Predicted Effects of Nanobody Mutations at the Interface with SixA

An arginine on a helix of the target, surrounded by charged, polar and aliphatic neighbours, was the most distinctive residue of the site examined here. The target was the phosphohistidine phosphatase SixA from a Synergistaceae bacterium, and the binder was a nanobody of 121 residues. All structures and outcomes were computed, and none was measured by experiment.

Target sequence: MFLYLVRHGEAVDEAESPERPLSLRGKQEAALTGQFLKAIGAKPKLCLCSDKLRSRQTAGRIVEELGIPVKIEQRKGLAPKDSPEGFLEEVESFADDRLIAGHSPFLPRLAGLLLCGRADADAFPMAPGGLIRLERRGRGAWSLSIAISPAEIVEFL

Starting nanobody: QVQLQESGGGLVQAGGSLRLSCAASRSISDGYFLNWYRQPPGMQRELVATILGLLGVEYADSVKGRFTISRDRARNTVYLQMNSLKPEDTGVYYCNAENLKRGSDPPDGYWGQGTQVTVSS

Computed backbone of the complex, before any changes:
């Protein structure tokens, strides 16, 4: 089964808007990543987001681009500075493909925890709209199958 | 080095239309956002329309439904069709090409010198 980690697109500064919605560029970053996910045949059964508007908007645009009926559900424990260890049990309980629209540093740290056993591993930097696809090979055993950003995606679409 | 040159600005009555053009000195890759910014009198410059490649367009809410950005690759030109113009659309309009990849040189992309749009009531 696949787990898709997507960092939210660029958001406006808090000084411009306290809710920090996606900027126009951020909307295009999310759209491009959604188009890539469609092109590779991604079919997540559920999309998770944090309580941040930028996360929810990124999830929404990706689901729109996928063109399939995917629910978007908010989850506690996905905020930028939340501990990925606190989310680990839920990740290991997934029975089918999932997408998480989330944040840095949380998503890179979650990837490090799943791949290397260390949440402090910073080997998986993510640009806004960036994508990491993980494949579960068994309980507690994950492998990296895709790491790509909108800058690389635009060259393939 | 890419040079951008805007044209098509001017004075127009409210409700009127203008078409802005931005000619590039050479081809710009699809990995660049092609943008129209505007700077109203005494205010900060704001992004009003953007296109990425030939498929990804986004607009500021204040111009959605009235403005259309488009690109002619063969002519290395980006257009902004502005319809139903309002006095609040008055300002200097800038064309900008910015690399989608963060940290690229130049860091703020390439800028035109601007063209004045004045909408009278």

Numbering is sequential along each chain and follows no antibody scheme. In the starting model, the target's Arg25 lay against Phe33 of the binder's CDR1 and Glu98 of CDR3. CDR2 and the framework residue Leu47 covered the target's Leu24, Lys27 and Gln28, with binder Glu58 forming a salt bridge to target Arg61. The rest of CDR3 reached Pro150, Ala151, Glu10 and Glu29 of the target. Each variant was made from, and compared with, the best design so far, termed the template.

1. Mutating Glu98 to Asp in CDR3 made the nanobody far less likely to bind, by the model. The glutamate had rested against the target's Arg25 and formed a salt bridge with it. Aspartate keeps the charge but is one methylene shorter, and it may have reached the arginine poorly in this template. The variant could not be placed reliably, so that explanation remained an inference.

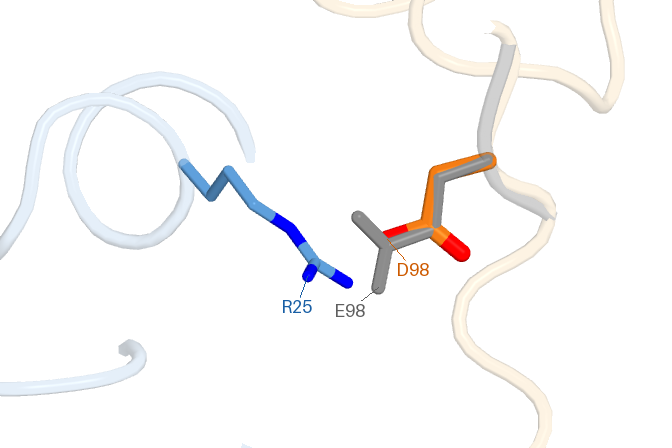
Glu98 to Asp beside target Arg25, laid onto the template's pose, with the old side chain in gray, the new one in orange and the target's residues in blue. The close-ups each come from a single predicted structure, whose polar contacts are dashed; only those that persist from model to model count as bonds in the text.

2. Phe33 to Leu in CDR1, together with Glu98 to Asn in CDR3, was expected to reduce affinity. The phenylalanine had covered the target's Arg25 and Gln28, and no dependable pose emerged for the variant. A neutral asparagine cannot form the salt bridge to Arg25, which was a plausible cause, but the effects of the mutations could not be separated.

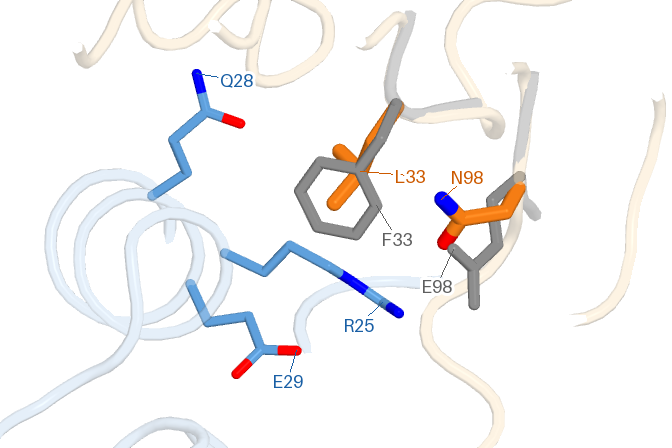
Phe33 to Leu and Glu98 to Asn, laid onto the template's pose, with target Arg25, Gln28 and Glu29.

3. Computed binding went down when Leu52 in CDR2 was changed to Thr. The leucine had leaned on the target's Gln28, and the shorter, branched threonine may have fitted less well in this setting. The position of the variant on the target was too uncertain to confirm this.

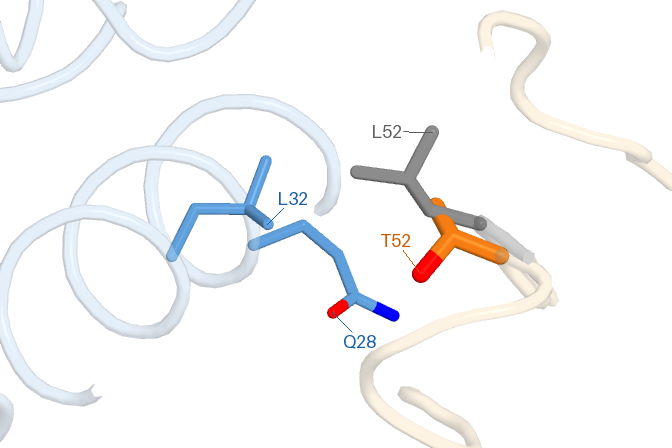
Leu52 to Thr, with target Gln28 and Leu32.

4. Phe33 to Leu, this time with Lys101 to Arg in CDR3, was expected to enhance affinity greatly. Leu33 met the target's Arg25 and Gln28 as the ring had done. Arg101 kept the lysine's contact with target Ala151 and added a salt bridge to Glu152, plausibly because its guanidinium group reaches farther and pairs well with a carboxylate. Elsewhere, binder Thr50 came against Gln28, Leu52 moved from Gln28 to target Val154, and Asn99 gained a backbone hydrogen bond with Arg25. Neither mutation could be credited alone, and both passed into the new template.

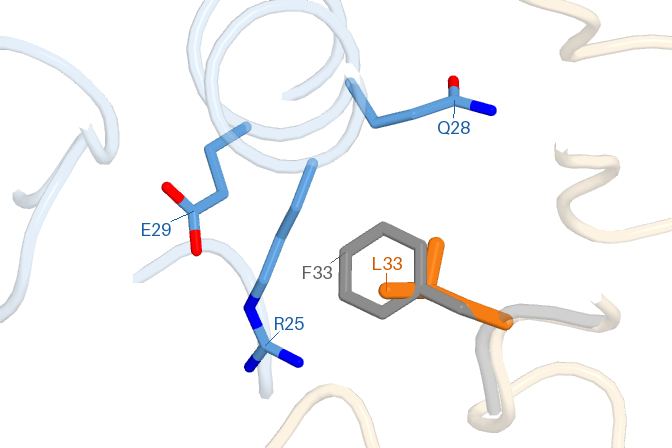
Phe33 to Leu, with target Arg25, Gln28 and Glu29.

5. The CDR2 mutation Gly56 to Asn was expected to help. The backbone hydrogen bond from this position to the target's Gln28 survived, and the new amide formed a hydrogen bond with target Gln35, which glycine had no side chain to reach. Binder Thr50 also gained a backbone hydrogen bond with Gln28. These polar contacts apparently outweighed the approach of binder Lys64 to the similarly charged Lys27 of the target. Asn56 was carried forward.

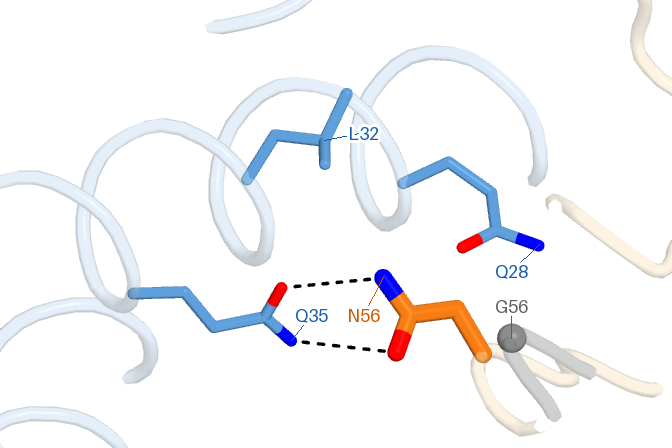
Gly56 to Asn, with target Gln28, Leu32 and Gln35.

6. With Arg101 changed to Met, computed binding fell sharply. In the current template, the arginine formed salt bridges with both Glu152 and Glu155 of the target. Methionine preserved the contact with Ala151 but had no charge to offer these acids, and the backbone hydrogen bond between binder Thr50 and target Gln28 also disappeared. A long nonpolar side chain thus seemed insufficient beside this acidic helix.

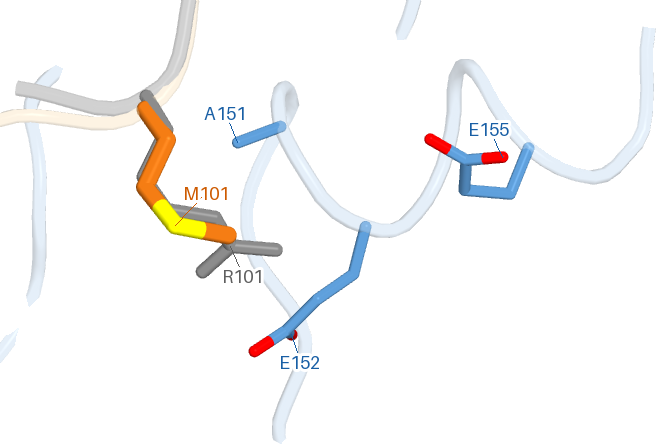
Arg101 to Met, with target Ala151, Glu152 and Glu155.

7. Asp30 to Asn in CDR1, combined with Arg102 to Gly in CDR3, was expected to hurt severely. Position 30 stayed peripheral, grazing the target's Val154 and now also Leu157. Arg102 had bridged to target Glu10 and Glu29 and rested on Pro128, despite lying near the positive Arg25, whereas glycine held no lasting contact. The binder also lost the contact of Leu100 with Pro150, the salt bridge of Arg101 with Glu152 and the backbone hydrogen bond of Thr50 with Gln28. Removal of the arginine was the likelier cause, although it was not isolated.

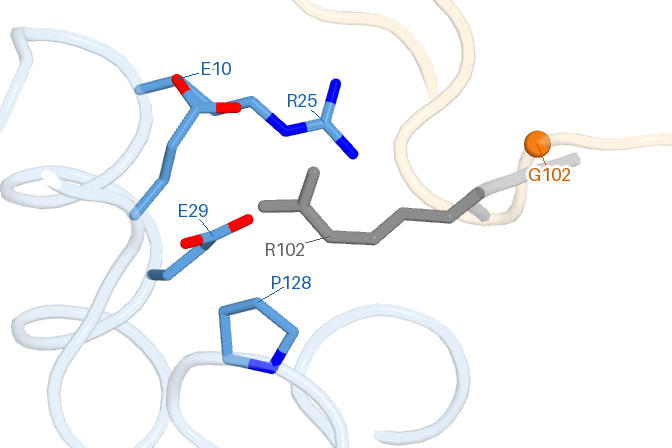
Arg102 to Gly, with target Glu10, Arg25, Glu29 and Pro128.

8. A variant carrying both Arg101 to Tyr and Arg102 to Gly was much less likely to bind, by the model, and no trustworthy arrangement of the complex was found. Neither new residue could replace the salt bridges to the target's Glu152 and Glu155 on one side or Glu10 and Glu29 on the other. CDR3 had presumably lost its electrostatic hold on these acids.

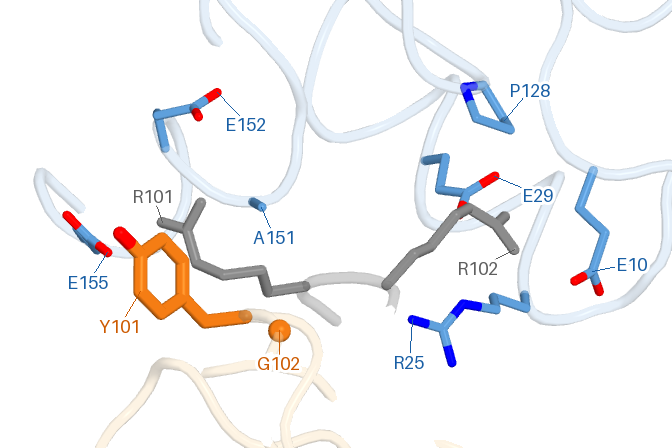
Arg101 to Tyr and Arg102 to Gly, with target Glu10, Arg25, Glu29, Pro128, Ala151, Glu152 and Glu155.

9. A large drop in computed binding followed the mutation of Tyr59 to Lys in CDR2. The tyrosine had only brushed the target's Leu24, and the variant had no well-defined pose, so the contacts did not explain the result. The ring may have supported the nanobody's own structure, or the added positive charge may have been unwelcome.

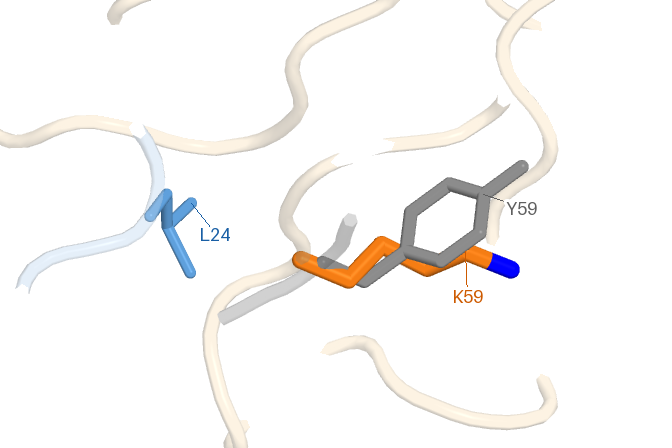
Tyr59 to Lys, laid onto the template's pose, with target Leu24.

10. Glu98 to Asp, made again in the current template, left computed binding about the same, and glutamate was retained. Aspartate formed the salt bridge to the target's Arg25 just as glutamate did. The contrast with the first variant suggested that the intervening mutations had made the interface more tolerant of a shorter acid.

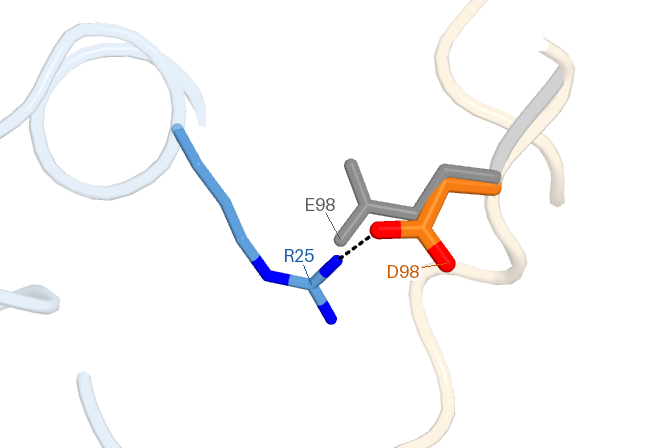
Glu98 to Asp, with target Arg25.

11. Changing Thr50 to Asp in CDR2 was expected to reduce affinity greatly. Threonine had fitted against the target's Leu24 and Gln28 and shared a backbone hydrogen bond with Gln28. Aspartate made a hydrogen bond to Gln28 but gave up those other contacts. A carboxylate was probably costly to bury so near a leucine.

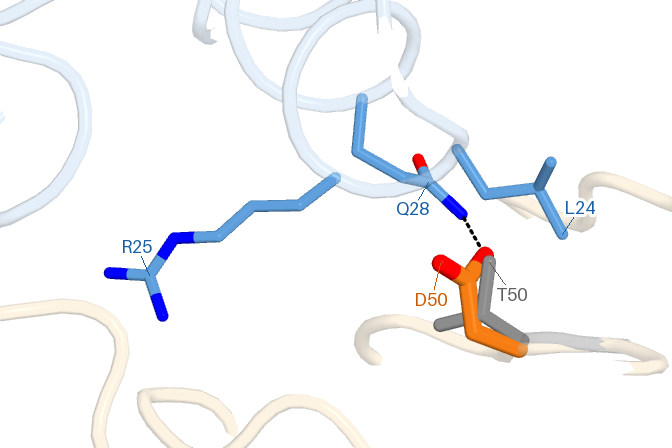
Thr50 to Asp, with target Leu24, Arg25 and Gln28.

12. Thr50 to Ile also made binding far less likely, by the model. Isoleucine remained against the target's Leu24 and Gln28, but the backbone hydrogen bond with Gln28 was lost, as was that between binder Asn99 and target Arg25. Binder Lys64 moved away from target Lys27, evidently without compensating. Taken with the aspartate variant, this suggested a need for a compact, uncharged side chain with both polar and nonpolar character.

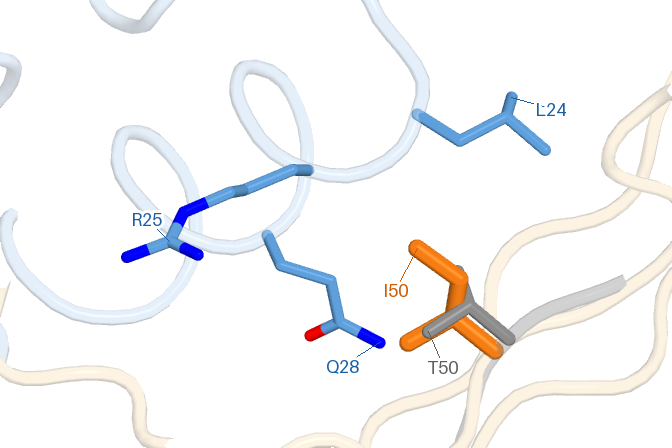
Thr50 to Ile, with target Leu24, Arg25 and Gln28.

13. Arg101 to Thr was expected to hurt badly. The short side chain only skimmed the target's Arg25 and Ala151 and made no salt bridge to Glu152 or Glu155. Separation of binder Lys64 from target Lys27 again brought no rescue. Like the methionine variant, this pointed to the value of a positive charge with long reach.

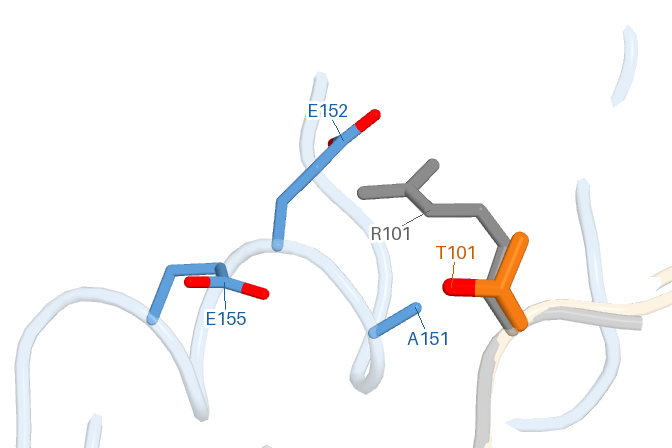
Arg101 to Thr, with target Ala151, Glu152 and Glu155.

14. When Asp30 to Tyr was paired with Arg102 to Val, computed binding went down steeply, even though binder Lys64 drew away from target Lys27. Tyr30 made only glancing contact with the target's Val154 and Leu157. Val102 lay loosely beside target Arg25 and Pro128, and the salt bridges to Glu10 and Glu29 were gone. Every variant lacking Arg102 had now fared much worse, which implicated those bridges, although each had carried a second mutation.

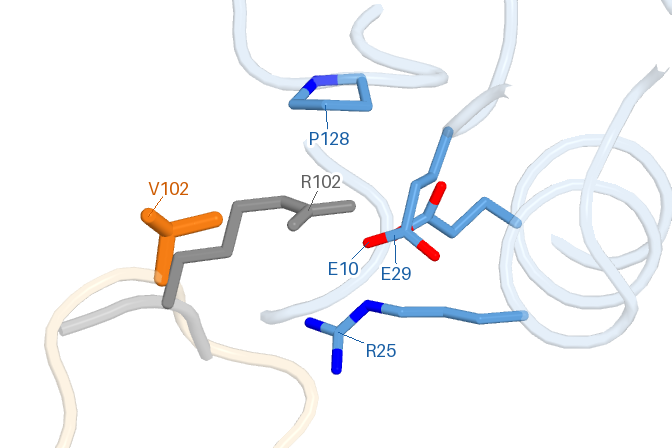
Arg102 to Val, with target Glu10, Arg25, Glu29 and Pro128.

15. Leu52 to Ser was expected to enhance affinity. The leucine had lain against the target's Leu32 and Val154, whereas serine made only faint contact with Gln28 and Leu32. Binder Leu54 now settled onto Leu32 and Val154, and Thr50 gained a further hydrogen bond to Gln28, though Leu100 left target Pro150. The small serine may have given CDR2 room to reseat itself. The earlier result with threonine could have reflected its branching or its different template. Ser52 was kept.

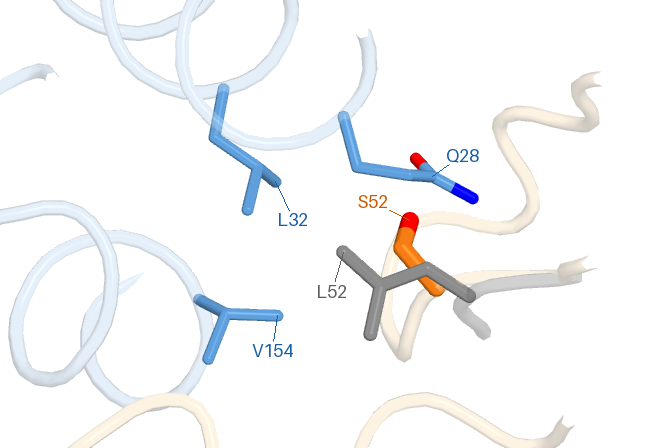
Leu52 to Ser, with target Gln28, Leu32 and Val154.

The best design overall therefore combined Phe33 to Leu, Leu52 to Ser, Gly56 to Asn and Lys101 to Arg. Its interface was predicted with confidence, and by the model it was far more likely to bind than the starting nanobody.

Final nanobody: QVQLQESGGGLVQAGGSLRLSCAASRSISDGYLLNWYRQPPGMQRELVATISGLLNVEYADSVKGRFTISRDRARNTVYLQMNSLKPEDTGVYYCNAENLRRGSDPPDGYWGQGTQVTVSS

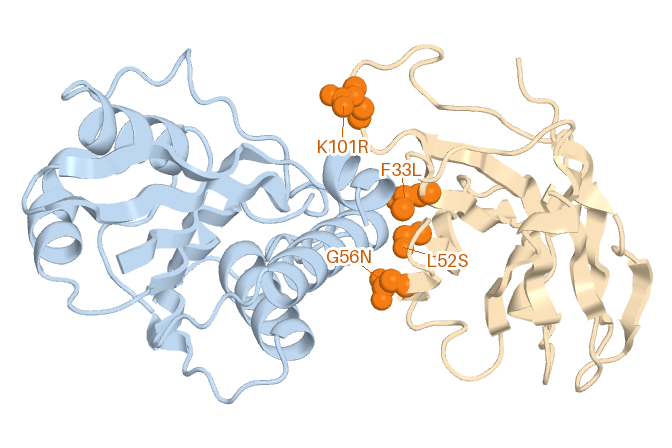
The whole final complex, with the target in pale blue, the binder in pale orange and the side chains that differ from the start as orange spheres.

The predictions favored a CDR3 whose charges complemented the target: an acid at position 98 for Arg25, an arginine at 101 for Glu152 and, in some models, Glu155, and an arginine at 102 for Glu10 and Glu29. Around the target's Gln28, they favored threonine at 50, a small serine at 52 and asparagine at 56, although the hydrogen bond from Asn56 to Gln35 did not persist in the final model. Binder leucines supplied nonpolar contact, with Leu33 against Arg25 and Gln28, Leu47 against Leu24, and Leu54 and Leu100 against Leu32 and Val154. Of these, only position 33 was varied, and the binder's Glu58, paired with target Arg61, was likewise untested. The predictions disfavored neutral replacements for the charged CDR3 residues, a charged or bulkier side chain at 50, and lysine in place of Tyr59.